The target is a bacterial Nudix hydrolase domain-containing protein.

Target sequence: MVPISIKGIVFEDHKVWLRKNERKEWELPGGKLDIGEQPEEAVIRELREELGFDVSVIDIVQSHLYTINHPLTQESNVLVVSYLCNLIDKIGEFEVEGEAGKAEFNSFLISNISELNMPQFYKEGIIKAYNINQRLIKKLV

Starting nanobody, numbered sequentially along the chain: DVQLQESGGGLVQAGGSLRLSCAASGSFSDFYDPGWWRQAPGKEREFVARITRKGRIFLADSVKGRFTISIDSAENTLALQMNRLKPEDTAVYYCFAWKLQEYWGQGTQVTVSS

Here is the predicted structure of the unmutated complex.
């Protein structure tokens, strides 16, 4: 059974919020789908747990089978499903940051994401989500 | 349905301590991020502290280093330890639990005199 990871794309102005993982890659924040949980519920939960963000879900942006290769042992696959989210509120700060930079979060200008150490499919999904988000903002004007 | 009941509020002098407790009709392990909010007279309700299912703790800047949040699984209670209390901490404190919707207690008054 292929593992499923649910990710949230959260913009603040022209910046996107990212998490640095154990492989020193930038990725969208999110995590594993729980038993009995819908994907939209999972992204809302994960963003509260990881970033302290209260969000609503706007739309699904991308589903991508990401292959993680270990050169000596085995191929690993994970289905990544990404959602564009609206930031409603920030609820508190994480009490303890890991000394080694564990759970490192930062926001980056959209114009700068091409240079990040980040899988290409994430970069493509973020750009797609940004274009959707910008169209929604224009309609409200 | 979920019912939350706070206890431990009261009057305390500045620099003192109080411990709030919240009992739930369901298990706190079933909620994603139970926590505490507070509301001072004439102000909007504000976040104080929360703890996730995985034990990750979030605190408001104003209480960082002074307040501690924990869950006692054996007693099924959520606790807020408040140390070095200031007059600015005076408020009604609400137990809060979240599982895709919000659940609130009735509140308990904390008054810090100078």
């Amino acid at each position: 059974m292929v593992p499923i990871s649910i990710k949230g794309i959260v913009f603040e102005d022209h910046k996107v919020w990212l998490r640095k993982n154990e492989r020193k890659e930038w990725e969208l924040p999110g995590g594993k789908l729980d038993i009995g949980e819908q994907p939209e519920e999972a992204v809302i939960r994960e963003l509260r747990e990881e970033l302290g963000f209260d969000v609503s879900v706007i739309d699904i942006v991308q589903s991508h089978l990401y292959t993680i290769n270990h050169p000596l042992t085995q191929e690993s696959n994970v289905l990544v499903v990404s959602y564009l989210c609206n930031l409603i509120d920030k609820i508190g700060e994480f009490e303890v940051e890991g000394e080694a930079g564990k759970a490192e979060f930062n926001s980056f200008l959209i114009s700068n994401i091409s240079e990040l150490n980040m899988p290409q499919f994430y970069k493509e999904g973020i750009i797609k989500a940004y274009n959707i988000n910008q169209r929604l903002i224009k309609k409200l004007v | 349905d979920v019912q939350l009941q706070e206890s431990g509020g009261g009057l305390v002098q500045a620099g003192g301590s109080l411990r709030l407790s919240c009992a739930a009709s369901g298990s706190f392990s079933d909620f994603y991020d139970p926590g505490w909010w507070r509301q001072a007279p004439g102000k909007e309700r504000e976040f104080v502290a929360r703890i996730t299912r995985k034990g990750r703790i979030f605190l408001a800047d104003s209480v960082k280093g002074r307040f501690t949040i924990s869950i006692d699984s054996a007693e099924n209670t959520l606790a807020l330890q408040m140390n070095r209390l200031k007059p600015e901490d005076t408020a009604v404190y609400y137990c809060f639990a979240w599982k895709l919707q919000e659940y609130w207690g009735q509140g308990t008054q904390v008054t810090v005199s100078s």

All structures and outcomes here come from computation, with no affinity measured.

The first step puts phenylalanine in place of the binder's Tyr32, lysine in place of Arg50 and tryptophan in place of Leu59. On the target, Tyr32 rests against Arg45, Arg50 hydrogen-bonds to the Arg48 backbone, and Leu59 pairs backbones with Glu93 and touches Glu95. With these introduced, predicted affinity falls. No reliable complex emerges, so the cause is unclear, and the starting design remains the incumbent.

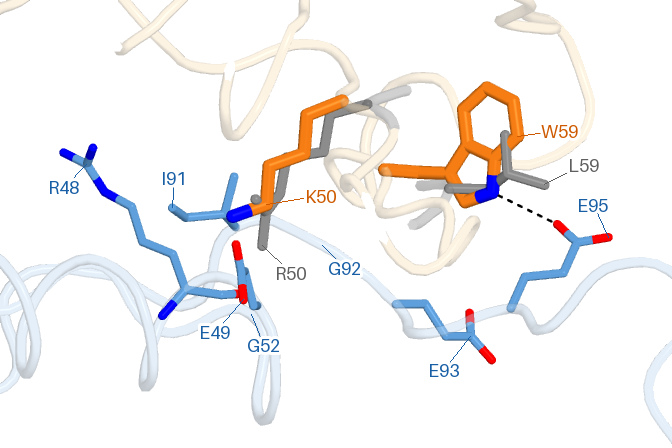
Lys50 and Trp59 near target Arg48, Glu93 and Glu95, with old side chains gray, new ones orange and target residues blue. In every panel, a dashed line is a polar contact in that particular model; the text counts only contacts that most of the models share.

Next come valine in place of Pro34, tryptophan in place of Phe58 and isoleucine in place of Leu59. Pro34 has no steady contact, Phe58 lies on target Glu49, Leu51, Gly52, Gly92 and Phe94, and Leu59 holds target Glu93 and Glu95. The computed verdict for binding is improvement, and all three carry forward.

Val34 stays off the target and Ile59 only grazes it. Trp58 spreads across target Glu50, Leu51, Gly52, Glu93, Phe94 and Val96 and hydrogen-bonds to the Glu49 backbone. Elsewhere, binder Tyr32 gains a hydrogen bond to target Glu37, and Lys54 takes over from Arg53 in pairing with target Glu49. Tryptophan's broader ring and NH donor plausibly help, though this step cannot separate the replacements.

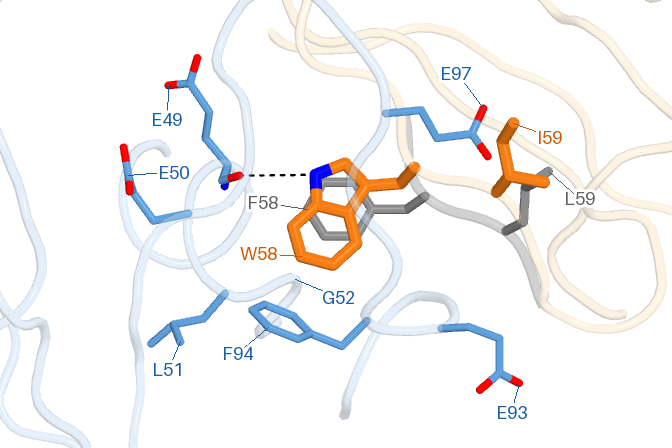
Trp58 and Ile59 with target Glu49, Leu51, Gly52, Glu93 and Phe94.

The third step tries glutamate in place of Asp33, which forms a salt bridge with target Arg48. This likely favors complex formation, and Glu33 joins the incumbent. The bridge persists, while binder Arg56 and Trp98 lose their contacts with target Val96 and Arg45, respectively. The longer side chain may reach its partner more comfortably, but the contacts show no clear reason for the gain.

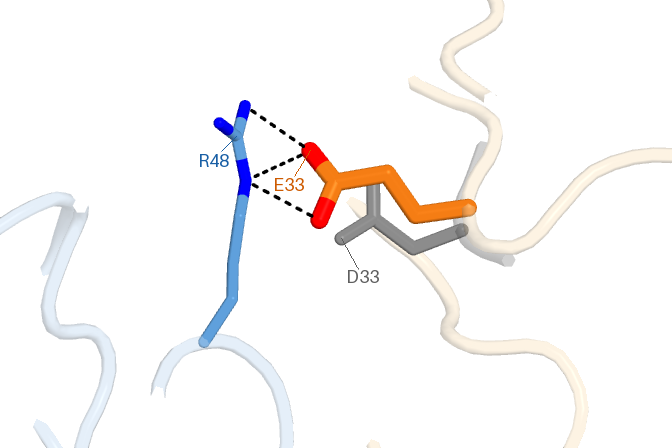
Glutamate in place of Asp33, beside target Arg48.

Now take tryptophan in place of Arg53, which pairs with target Asp34 but sits near the like-charged target Arg45. The model estimates that this diminishes binding. Trp53 leans on both residues but cannot form the salt bridge, which is apparently worth more than relief from the repulsion.

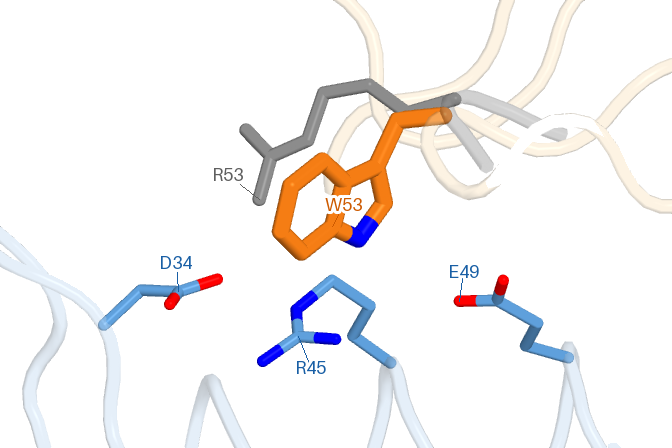
Tryptophan in place of Arg53, with target Asp34, Arg45 and Glu49.

The fifth step combines asparagine in place of Asp30, which has no steady contact, with phenylalanine in place of Trp58, which bonds to the target's Glu49 backbone and covers the patch around Leu51 and Phe94. Predicted binding trails that of the incumbent. Asn30 also stays clear of the target. Phe58 keeps most of the patch but loses the hydrogen bond and target Glu50, making it the likelier cause.

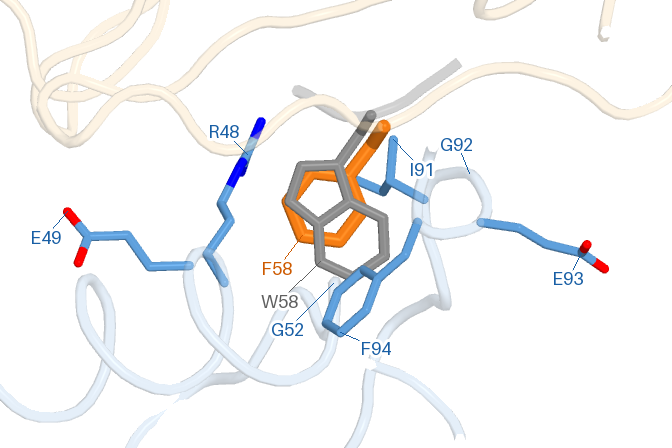
Phenylalanine in place of Trp58, with target Glu49, Gly52 and Phe94.

Then come threonine in place of Arg50, leucine in place of Arg53 and serine in place of Trp58. Arg50 now lies against target Ile91 and bonds to its backbone, close to target Arg48. Arg53 pairs with target Asp34, and Trp58 covers its patch. With these introduced, predicted affinity drops sharply, and the model cannot place the binder with confidence. Removing so many CDR2 contacts at once is probably too much.

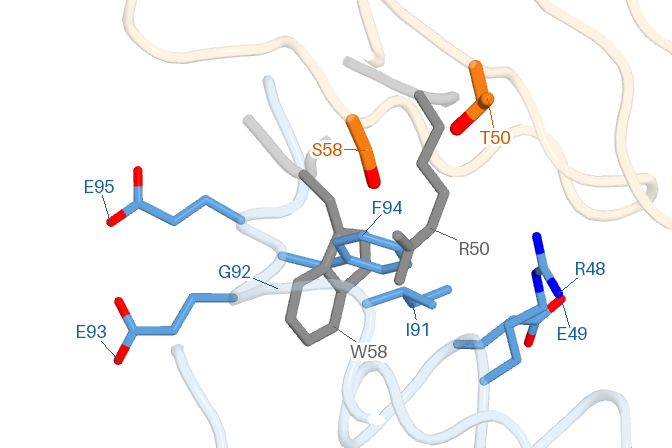
Ser58 and Thr50 near target Arg48, Glu49, Ile91 and Phe94.

The seventh step uses alanine in place of Arg50, proline in place of Lys54 and glutamine in place of Arg56. On the target, Arg50 holds Ile91, Lys54 forms a salt bridge with Glu46 and a backbone hydrogen bond to Glu49, and Arg56 touches Phe94. The computed verdict is severe impairment, with no dependable pose. Stripping positive charge from a loop facing so many glutamates could explain it, as could proline's missing backbone NH.

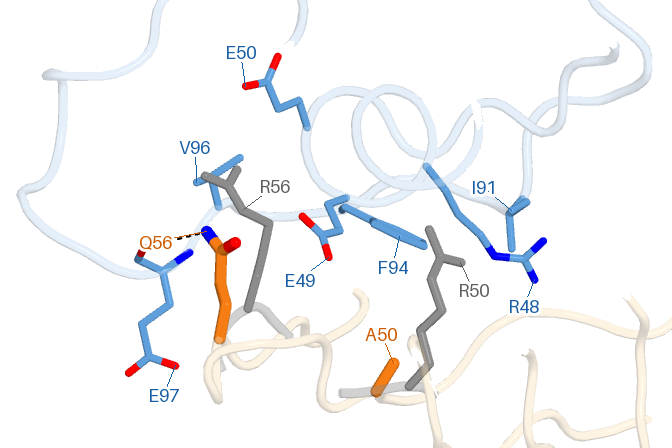
Gln56 and Ala50 near target Arg48, Glu49, Ile91 and Phe94.

What about histidine alone in place of Arg56, the residue resting on target Phe94? It likely leaves complex formation about the same, and the incumbent stays. His56 just brushes target Glu49, and binder Glu33 loses its packing against target Arg48 while keeping the salt bridge. Arginine's charge and reach seem dispensable at position 56.

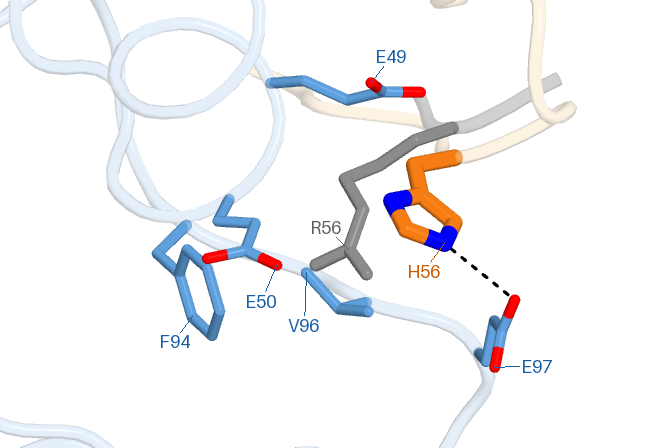
Histidine in place of Arg56, with target Glu49, Glu50 and Phe94.

The ninth step has threonine in place of Tyr32, arginine in place of Lys54 and tyrosine in place of Phe96. On the target, Tyr32 bonds to Glu37 and rests on Arg45, Lys54 engages Glu46 and Glu49, and Phe96 skims Arg48. The model estimates weaker binding.

Tyr96 gains a hydrogen bond to target Arg48, but Thr32, now against target Arg45 and Glu49, no longer reaches Glu37. Arg54 loses both glutamate partners while staying near target Arg45, and binder Thr52 slips off target Glu49. These losses probably outweigh the new bond.

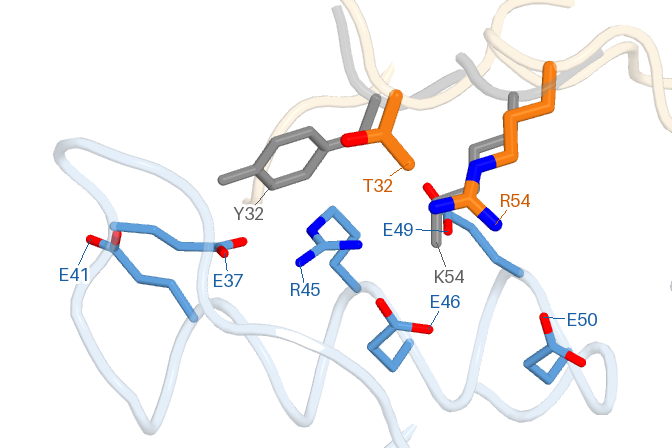
Arg54 and Thr32 with target Glu37, Arg45, Glu46 and Glu49.

Next are threonine in place of Glu33, histidine in place of Arg50 and isoleucine in place of Arg56, whose target partners are Arg48, Ile91 and Phe94, respectively. Predicted binding falls far behind that of the incumbent, and no trustworthy pose is found. Threonine cannot keep the salt bridge and histidine lacks arginine's reach, so either could contribute.

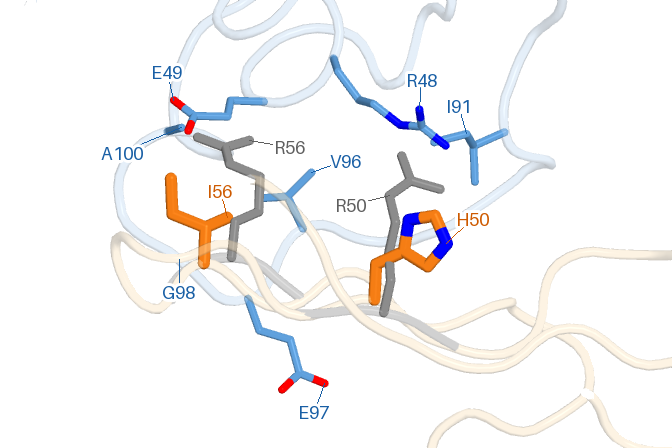
His50 and Ile56 near target Arg48, Glu49, Ile91 and Val96.

The eleventh step is simply leucine in place of Arg50, the residue lying along target Ile91 and bonding to its backbone. With it introduced, predicted affinity plunges and the pose becomes uncertain. This isolates position 50: removing the like charge near target Arg48 does not make up for losing arginine. Since lysine, threonine, alanine and histidine also appear only in losing designs, the long reach and hydrogen-bonding geometry of arginine's guanidinium group may be what matters.

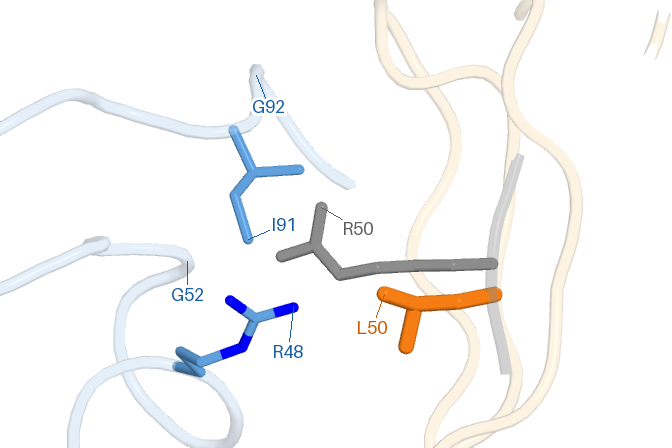
Leucine in place of Arg50, with target Arg48, Gly52, Ile91 and Gly92.

The following step brings phenylalanine in place of Tyr32, histidine in place of Glu33 and isoleucine in place of Leu100. On the target, Tyr32 meets Glu37 and Arg45, Glu33 pairs with Arg48, and Leu100 touches Glu41 and Ile44. The computed verdict is a large impairment, without a credible complex. Arg50 is intact here, so losing the tyrosine hydroxyl and the acidic side chain is a plausible cause, though Ile100 cannot be excluded.

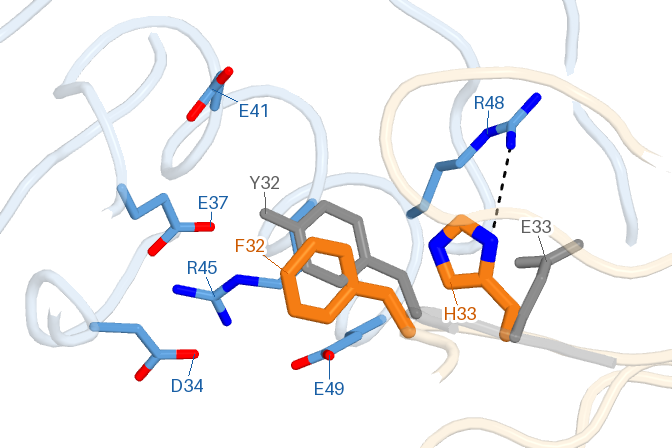
Phe32 and His33 near target Glu37, Arg45 and Arg48.

The thirteenth step pairs glutamine in place of Arg50 with glycine in place of Arg56, residues that contact target Ile91 and Phe94, respectively. This likely disfavors complex formation strongly, and the binder finds no convincing placement. Glutamine can donate hydrogen bonds but is shorter and uncharged, which fits a need for arginine at 50. Glycine may also loosen the loop.

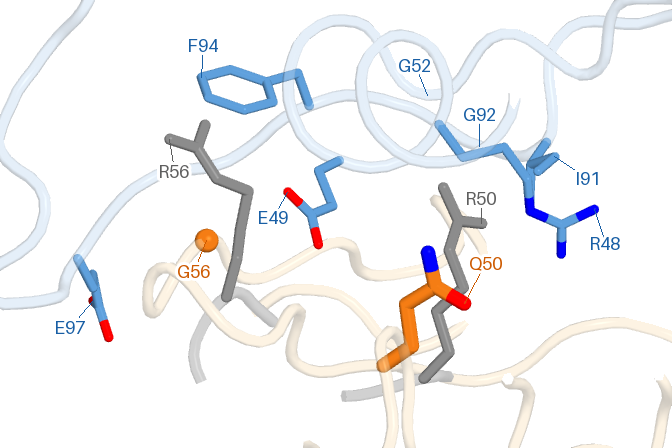
Gln50 and Gly56 near target Arg48, Ile91 and Phe94.

Then come aspartate in place of Glu33, the partner of target Arg48, and phenylalanine in place of Trp58, which bonds to the target's Glu49 backbone. The model estimates that these reversions reduce binding. Asp33 keeps the salt bridge, but Phe58 again loses the hydrogen bond and target Glu50. Binder Lys54 also lets go of target Glu46, while Trp98 regains target Arg45. The result fits the earlier hints that both larger residues suit this surface.

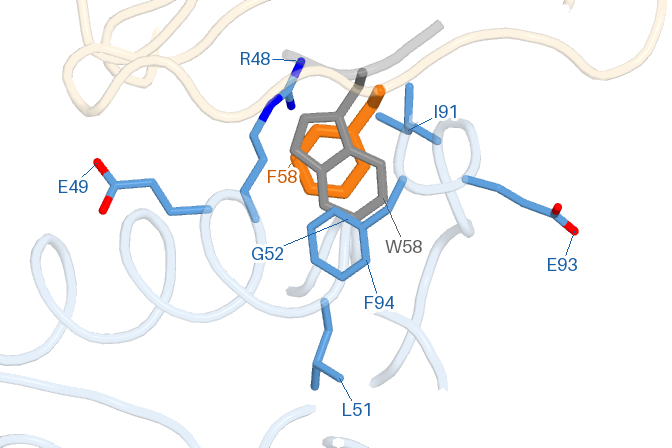
Phenylalanine in place of Trp58, with target Glu49, Leu51, Gly52 and Phe94.

The fifteenth step tries tyrosine in place of Ile57, which has no steady target contact in the incumbent. Predicted binding lags far behind. Tyr57 reaches target Glu97, but binder Lys54 loses its salt bridge with target Glu46, and Trp58 loses target Glu50. The bulky ring may shift CDR2, gaining a contact at its neighbors' expense.

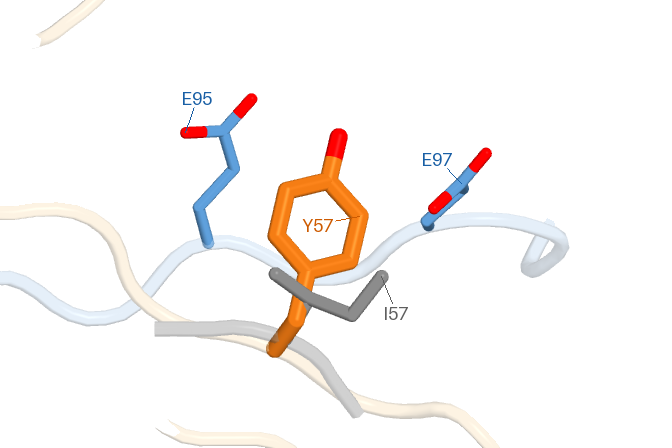
Tyrosine in place of Ile57, with target Glu95 and Glu97.

Next is tryptophan in place of Tyr32, which contacts target Glu37 and Arg45, together with leucine in place of Arg50, which holds target Ile91. With both introduced, predicted affinity falls steeply and no pose is well supported. Leu50 does this by itself, so we learn little about Trp32 beyond its failure to compensate.

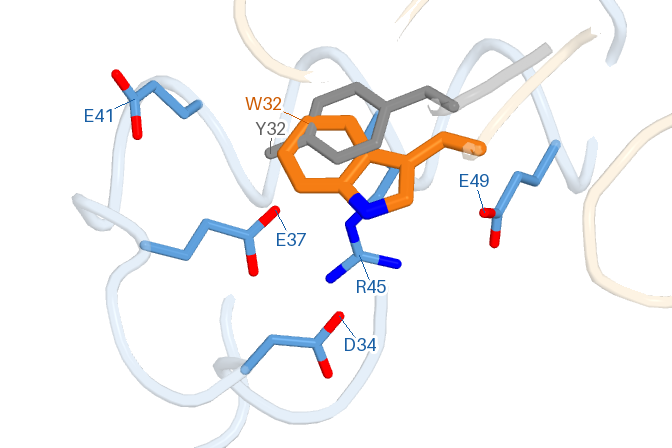
Tryptophan in place of Tyr32, near target Glu37, Glu41 and Arg45.

The seventeenth step combines histidine in place of Arg56, which rests on target Phe94, with tryptophan in place of Phe96, which skims target Arg48. The computed verdict is improvement, and both are kept.

His56 now nestles against target Glu49, Phe94 and Glu97, hydrogen-bonding to Glu50 and the Gly98 backbone. Binder Lys54 and Ile57 gain backbone-to-backbone bonds with target Glu99 and Val96, respectively. Since His56 alone makes little predicted difference, Trp96 appears to matter, by itself or through the pairing. It still only grazes target Arg48, so its own contacts don't explain the gain.

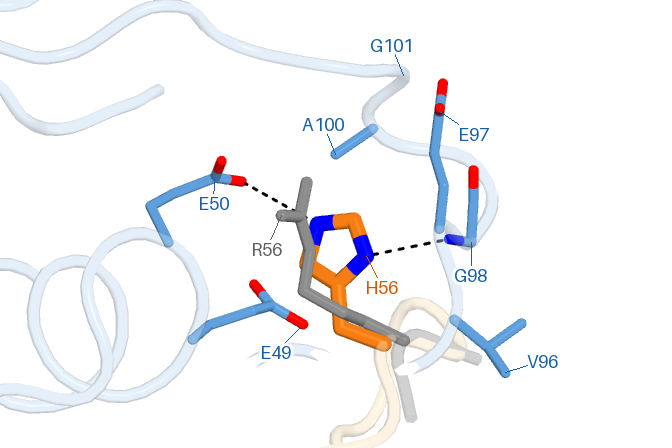
Histidine in place of Arg56, with target Glu49, Glu50, Glu97 and Gly98.

That design is the best overall, carrying Glu33, Val34, His56, Trp58, Ile59 and Trp96. It is predicted to bind far better than the start, with moderate confidence in the modelled interface.

Final sequence: DVQLQESGGGLVQAGGSLRLSCAASGSFSDFYEVGWWRQAPGKEREFVARITRKGHIWIADSVKGRFTISIDSAENTLALQMNRLKPEDTAVYYCWAWKLQEYWGQGTQVTVSS

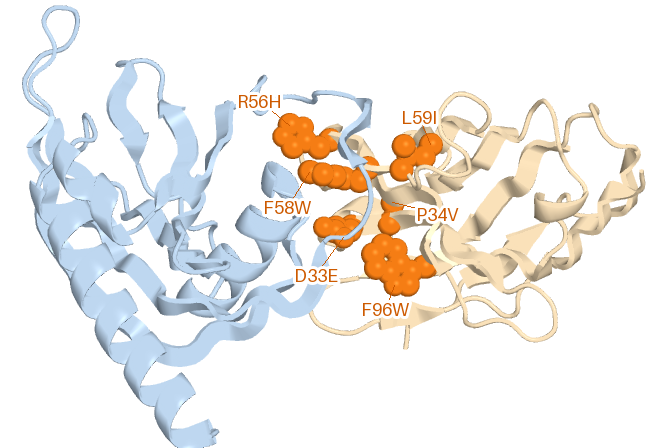
The final complex, with the target pale blue, the binder pale orange and side chains that differ from the start as orange spheres.

The predictions favor a binder whose CDR2 spans the target's acidic helix around Glu49 and the stretch from Ile91 to Glu99. The clearest single-replacement evidence supports arginine at 50 for the target backbone, arginine at 53 for target Asp34, glutamate over aspartate at 33 for target Arg48, and isoleucine over tyrosine at 57.

Combined replacements suggest tryptophan at 58 for broad packing and a backbone hydrogen bond, lysine at 54 for target Glu46, tyrosine at 32 for target Glu37, and histidine at 56 together with tryptophan at 96. Binder Phe47, Trp98 and Leu100 add packing, though none is tested alone. The predictions argue against replacing Arg50, trading salt bridges for hydrophobic bulk, or adding a contact that disturbs those CDR2 already makes.